The surface that this nanobody covers on quinol monooxygenase YgiN, from Bacteroidota, is built from helices and neighbouring strands, and it mixes hydrophobic side chains with polar and charged ones. All structures and binding outcomes described here are computed, not measured.

Target sequence: MQQLTLAIKFTAPAEKREEFKQILTDLFITISNEKNFVNATIHEGIQNINEFLVYETWNDNLGDFLSIQMKKPYAVQFESTLDALKIVREPAAYSPFAHFGTHKISE

Starting binder: QVQLVESGGGLVQPRGSLRLSCAASGFTSRISATSWYRQAPGKEREMVSTIWKLFSYTNYSDSVKGRFTISRDNAKNTVYLHMNSLKPEDTAVYYCNASFGDDEPWGQGTQVTVSS

The two are predicted to dock like this:
């Protein structure tokens, strides 16, 4: 199985940032149950707190990911939410070739 | 609401070229993918090519790979199908289709005829 990593930057309007942060968190609770999901980390920007970075890995290829996952109800709803909240998205896709360390979020 | 209008079809000689256009209007920012399909007489409608908004990812059916190119002009809300090296078996009505939330609107179709 091929692996796919997506690095997706989101920029939220300041007045929507807390709402969007919760929406991202809830989305990944749902996504984490998907068969092909491997892991994800969601980051807040240090220099711009209205920016978020999602770094997520799947046992998938980009074509199948788009055709399958983007048609699921949670994904369709998320796309509608991005439009309604005026969230700017800048996605990038990568093929992982090495992994180091164990990642845990500090308490 | 999204409306799609195809144009650019016509009669062309073998090995010729055509460019089809799929112009979108309405809430076009919510289109996640645009596809070209074709239907020859007596045959089922088949996928030709898709371009996704996300990553501008493209794919093609095996029958058109290397000959057709799909592209998008965001300023014009238009998706193009550049068809080269046309063959008589490419003769069909070409339809564009968009993925738009839970809906998949279709255009009216444009006829491409490649003379034998």
């Amino acid at each position: 199985m091929q692996q796919l990593t997506l690095a997706i930057k989101f920029t939220a309007p300041a007045e929507k940032r807390e709402e969007f942060k919760q929406i991202l968190t809830d989305l990944f609770i749902t996504i984490s149950n998907e068969k092909n999901f491997v892991n994800a980390t969601i980051h807040e920007g240090i220099q711009n707190i209205n920016e978020f970075l999602v770094y997520e890995t799947w046992n998938d290829n980009l074509g199948d990911f788009l055709s399958i996952q983007m048609k699921k109800p949670y994904a369709v709803q998320f796309e509608s939410t991005l439009d309604a909240l005026k969230i700017v998205r800048e996605p990038a896709a990568y093929s992982p070739f090495a992994h180091f360390g164990t990642h845990k979020i500090s308490e | 609401q999204v409306q799609l209008v195809e144009s650019g079809g016509g009669l062309v000689q073998p090995r010729g070229s055509l460019r089809l256009s799929c112009a979108a209007s309405g809430f076009t920012s919510r289109i996640s993918a645009t596809s070209w399909y074709r239907q020859a007489p007596g045959k089922e409608r088949e996928m030709v090519s898709t371009i996704w908004k996300l990553f501008s990812y493209t794919n093609y059916s095996d029958s058109v790979k290397g000959r057709f190119t799909i592209s998008r002009d965001n300023a014009k809300n238009t998706v193009y199908l550049h068809m080269n090296s046309l063959k008589p078996e490419d003769t069909a009505v070409y339809y564009c289709n968009a993925s738009f939330g839970d809906d998949e609107p279709w255009g009216q179709g444009t006829q491409v005829t490649v003379s034998s």

Numbering is sequential along each chain, and residues are the binder's unless assigned to the target. Initially, CDR2 supplies most of the interface. Trp52 rests on target Leu66 and Ser67, Leu54 on target Leu66, Met70, Arg89 and Pro91, and Tyr57 on target Leu62, Gly63 and Leu66. Phe55 sits among target Leu6, Leu62, Pro91, Ala92 and Ala93. Ser29 in CDR1 hydrogen-bonds to target Asp83, and Glu104 in CDR3 forms a salt bridge with target Lys71. Each mutant is made from, and compared with, the best design so far, called the template.

For W52Y+G101A, the prediction is improved binding. Tyr52 keeps the tryptophan's contacts and adds target Met70, whose flexible thioether suits an aromatic neighbour. In CDR3, Ala101 brushes target Val76, Gln77 and Ser80, where glycine grazes only the valine. Arg30 in CDR1 also gains a salt bridge to target Asp83. The credit cannot be divided, and both edits enter the template.

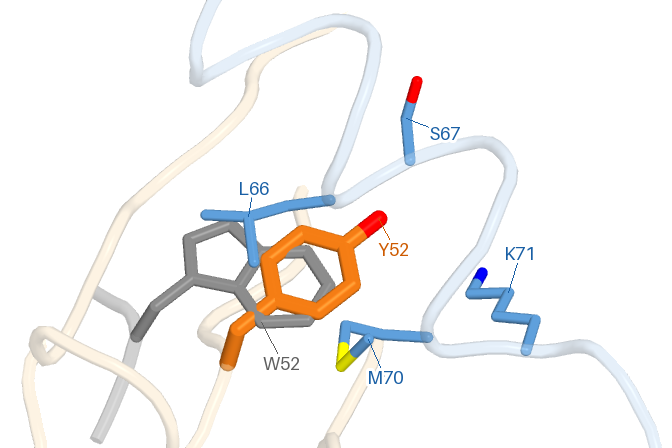
W52Y, with the old side chain gray, the new one orange, and target Leu66, Ser67, Met70 and Lys71 blue. Dashes in these pictures mark polar contacts in a single prediction; the description keeps to bonds found in a majority of the models.

Applied to this template, S32Q+T50Q is predicted to be detrimental. Ser32 in CDR1 lies against target Glu79, and the longer glutamine also reaches target Met70, while position 50 has no lasting contact either way. However, Arg30, Tyr52 and Lys53 each lose some packing, suggesting that the added length unsettles neighbours.

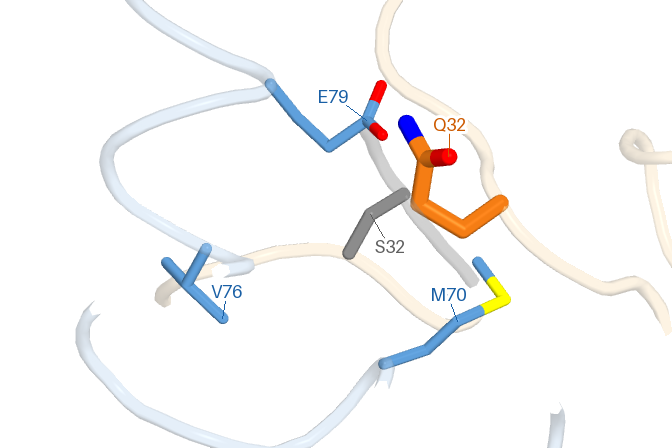
S32Q beside target Met70, Val76 and Glu79.

Next to the template, Y52W+F100Y is expected to bind worse. The restored tryptophan gives up target Met70, and Tyr100 in CDR3 loses the phenylalanine's light touch on target Val76. Glu104 pairs with target Lys71, but this apparently does not compensate.

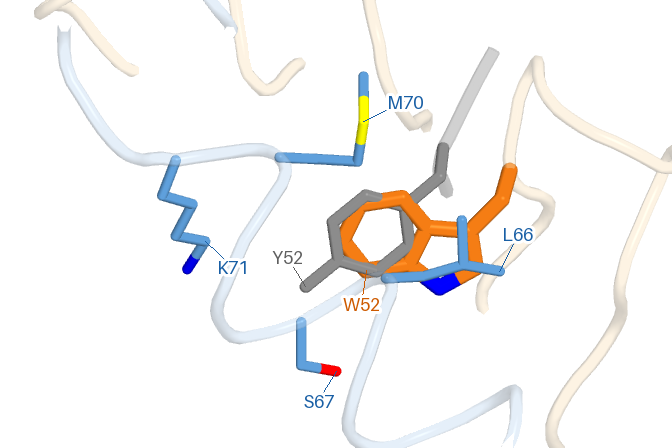
Y52W with target Leu66, Ser67, Met70 and Lys71.

The computed result for Y52G is greatly impaired binding. Glycine keeps none of the tyrosine's contacts with target Leu66, Ser67 and Met70, and Tyr57 comes away from target Leu62 and Gly63. This lone edit suggests that the ring both covers the helix and supports its aromatic neighbour.

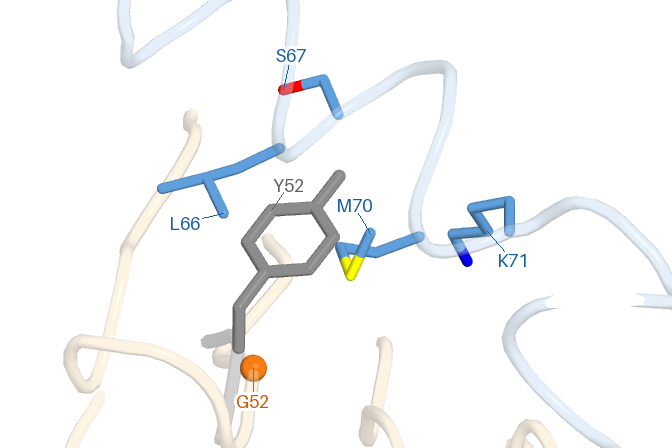
Y52G opposite target Leu66, Ser67 and Met70.

F55T+A101G is predicted to be strongly detrimental. The mutant cannot be placed reliably on the target, so its contacts are unknown. Small, polar threonine would fill the hydrophobic site of Phe55 poorly, a likelier cause than losing the faint contacts of Ala101, although the edits are not separated.

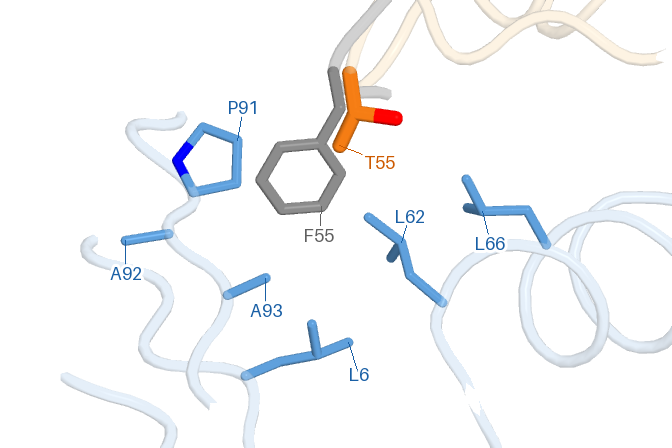
F55T laid onto the template's pose, among target Leu6, Leu62, Pro91, Ala92 and Ala93.

Compared with the template, F55Y+F100W is modelled to bind far worse. Tyr55 retains the phenylalanine's partners and adds target Leu66, while Trp100 loses touch with target Val76. The binder shifts, parting Ser29 from target Asp83 and Tyr52 from target Met70. A hydroxyl in nonpolar surroundings or the bulk of the indole could be responsible.

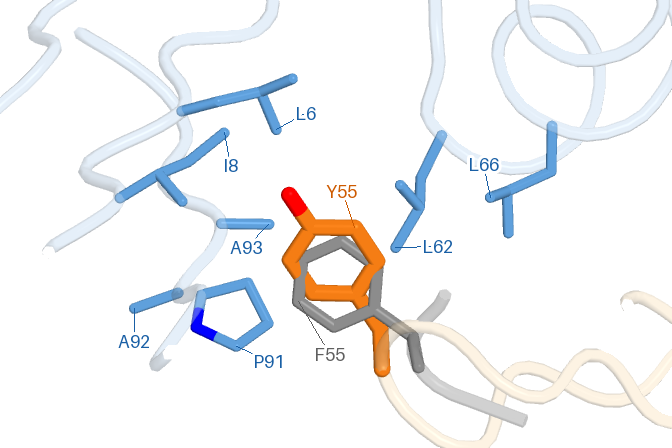
F55Y among target Leu6, Ile8, Leu62, Leu66 and Pro91.

For Y52W+S99P, the prediction is much weaker binding. Tryptophan here keeps all the tyrosine's partners, so reaching target Met70 is evidently not enough. Pro99 in CDR3 loses the serine's glancing contacts with target Lys71 and Val76, and Arg30 releases target Ser80 and Asp83. Proline's constrained backbone may distort the loop, but its share is uncertain.

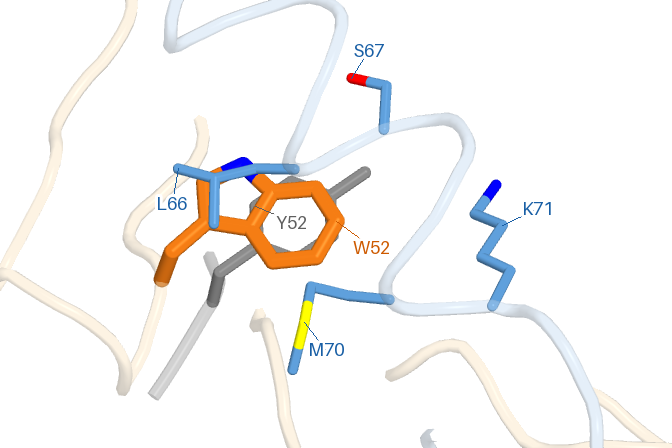
Y52W facing target Leu66, Ser67, Met70 and Lys71.

In this binder, S29N+F100L is predicted to be beneficial. Asn29 trades the serine's hydrogen bond for a loose approach to target Glu79 and Asp83, and Leu100 only grazes target Val76, as phenylalanine does. The visible gain is next door, where Ala101 settles against target Val76 and Gln77, perhaps because leucine leaves it room. Both edits are carried forward.

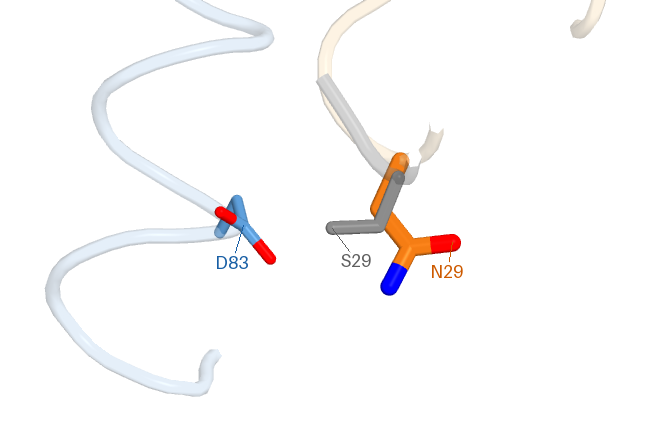
S29N near target Asp83.

Next to the new template, A101H is expected to bind far worse. Histidine keeps target Val76 but exchanges target Gln77 for Pro73. In CDR1, Ser32 loses its hydrogen bond to the backbone of target Met70, and Arg30 leaves target Ser80. The imidazole is probably too large for a place where a methyl group fits closely.

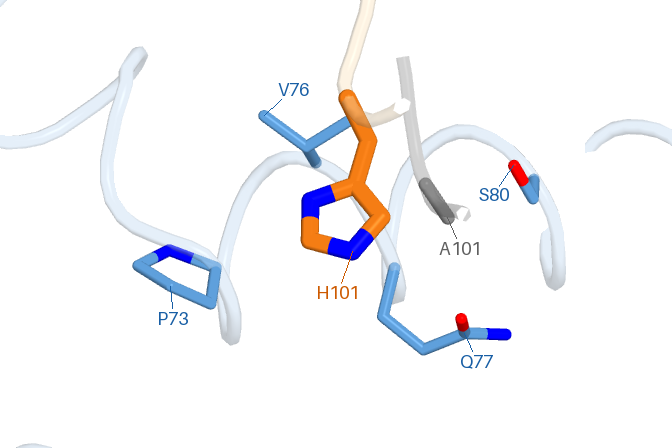
A101H with target Pro73, Val76, Gln77 and Ser80.

The computed result for R30G+Y52W is severely impaired binding. Glycine removes the arginine's packing against target Ser80 and Asp83 and its salt bridge to the latter, while Trp52 lets go of target Met70. Polar links from Ser32, Ser35 and Lys53 also disappear. Losing the charge pair plausibly matters, though the tryptophan may contribute.

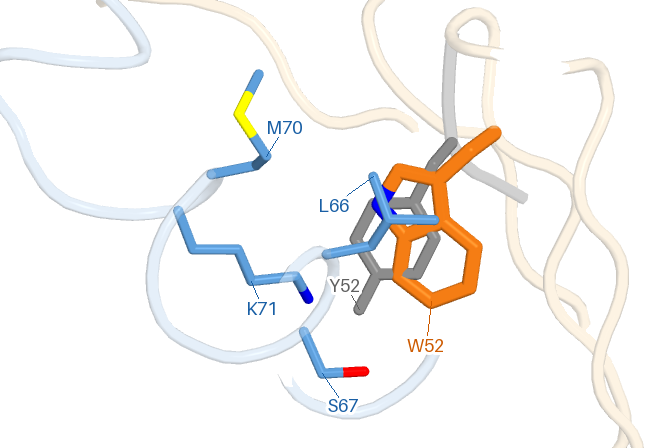
Y52W alongside target Leu66, Ser67 and Met70.

Applied to the template, S32I+A101V is predicted to be detrimental. Ile32 lies against target Met70 and Lys71 but has no hydroxyl to replace the serine's bond to the target backbone. Branched Val101 keeps target Val76 and loses target Gln77. The binder moves, and new hydrogen bonds from Tyr52 and Ser99 seem not to offset losses at Arg30 and Ser35.

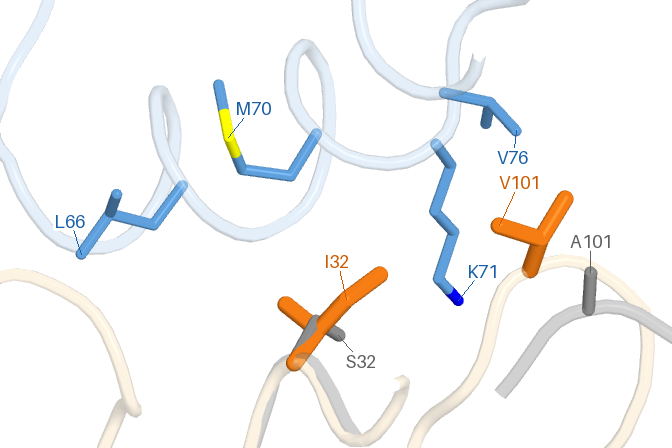
S32I+A101V, with the old binder laid onto the new pose, near target Leu66, Met70, Lys71 and Val76.

Against the template, Y52F+Y57T is modelled to bind far worse. Phe52 preserves the tyrosine's contacts and adds target Lys71, whereas Thr57 holds only target Leu66, uncovering target Leu62 and Gly63. Ser32 also loses its hydrogen bond. The contacts point to the shorter side chain at 57, without clearing Y52F.

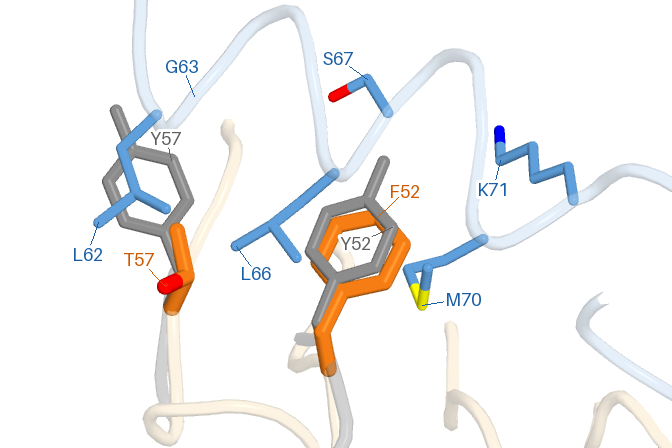
Y52F+Y57T along target Leu62, Gly63, Leu66, Ser67, Met70 and Lys71.

For F27L+L54I, the prediction is impaired binding. Leu27 in CDR1 loses a marginal contact with target Asp83. Ile54 retains target Arg89 and Pro91 but meets target Met70 in place of Leu66, and the hydrogen bonds from Ser32 and Ser35 vanish. Branching nearer the backbone may alter the fit at 54, although either edit could be the cause.

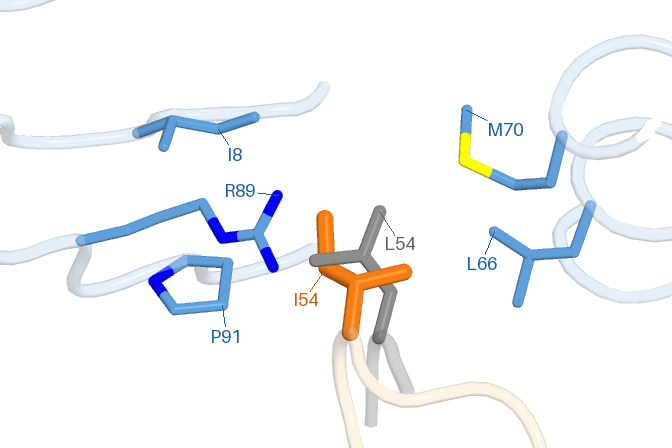
L54I among target Leu66, Met70, Arg89 and Pro91.

S35K+T50Y is predicted to be highly detrimental, and no dependable binding arrangement emerges. In the template, Ser35 hydrogen-bonds to target Lys71 and Thr50 just reaches it. Lys35 would bring a like charge toward that lysine, and Tyr50 could crowd it, but both explanations are inferences.

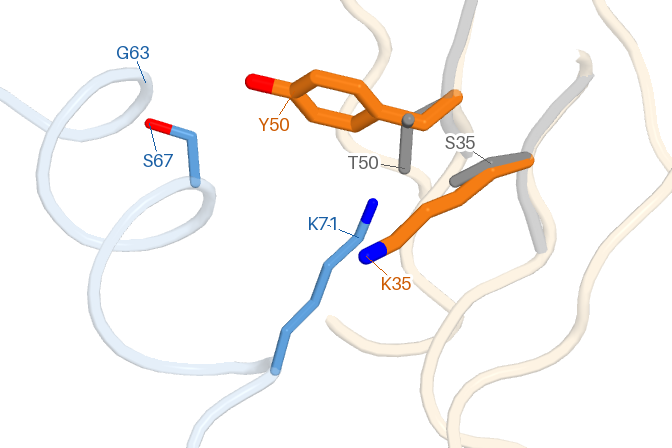
S35K+T50Y laid onto the template's pose, near target Gly63, Ser67 and Lys71.

Next to the template, T50Y+L54F is expected to bind far worse. Its placement is again too uncertain to read contacts from. Phenylalanine may overfill the space that Leu54 occupies between target Leu66, Arg89 and Pro91. Tyr50, shared with the previous mutant, is also suspect, though never tested alone.

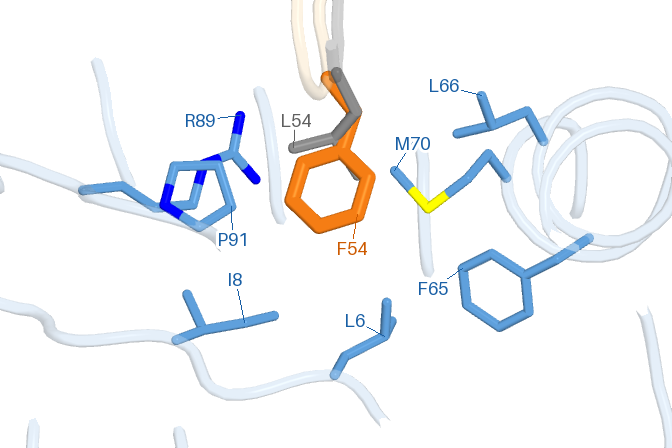
L54F with target Phe65, Leu66, Met70, Arg89 and Pro91.

The computed result for S99A is improved binding. Alanine skims target Lys71 and Val76 just as serine does, and Ser32 loses its packing against target Glu79, so the contacts do not explain the gain. Shedding a hydroxyl with no partner on the target may make burial cheaper. The edit joins the template.

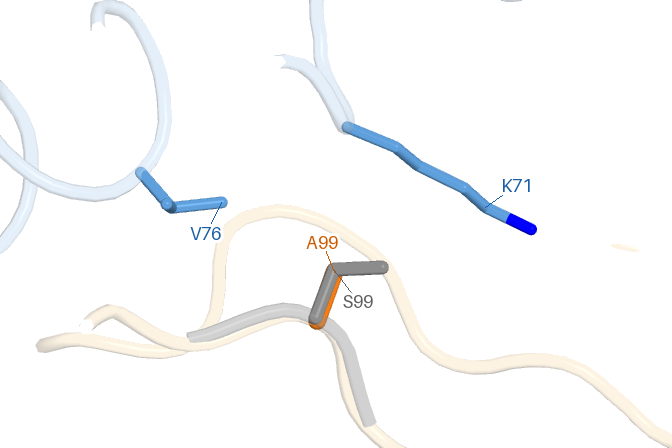
S99A beside target Lys71 and Val76.

Applied to this template, Y57V is predicted to be strongly detrimental. Valine still meets target Leu62 and Leu66 but misses target Gly63. A glycine leaves a flat patch on a helix, which a broad ring probably covers better than a short, branched side chain, in keeping with the earlier threonine mutant.

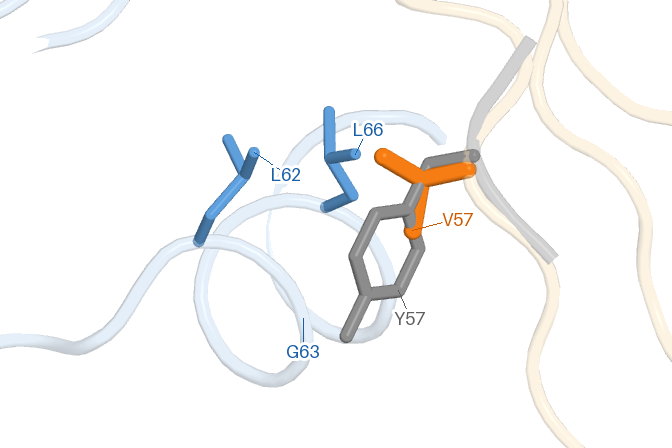
Y57V opposite target Leu62, Gly63 and Leu66.

The best design overall carries S29N+W52Y+S99A+F100L+G101A. It is predicted to bind far better than the starting nanobody, and its interface is modelled with confidence.

Final binder: QVQLVESGGGLVQPRGSLRLSCAASGFTNRISATSWYRQAPGKEREMVSTIYKLFSYTNYSDSVKGRFTISRDNAKNTVYLHMNSLKPEDTAVYYCNAALADDEPWGQGTQVTVSS

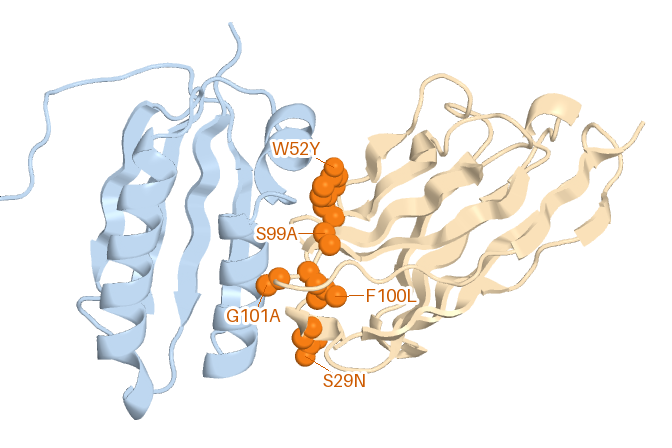
The whole final complex, with the target pale blue, the binder pale orange, and side chains that differ from the start as orange spheres.

On this target, the predictions favor a hydrophobic CDR2 core: Tyr52 over target Leu66, Ser67 and Met70, Tyr57 across target Gly63, and Leu54 and Phe55 where helix meets strand. Single edits support the rings at 52 and 57, whereas the case for 54 and 55 rests on paired edits. Around this core, the favored design has complementary polar groups, with Arg30 and Lys53 pairing with target Asp83 and Glu79, and Ser32 and Ser35 hydrogen-bonding to the target's Met70 backbone and Lys71.

Near target Val76, the predictions prefer modest, nonpolar side chains in CDR3: alanine at 99 and 101 and, less certainly, leucine at 100, which arrives together with Asn29. They disfavor stripping the CDR2 rings or enlarging position 101. On the evidence of paired edits, they also argue against removing Arg30, placing proline at 99, and adding bulk at 32, 35, 50 or 100.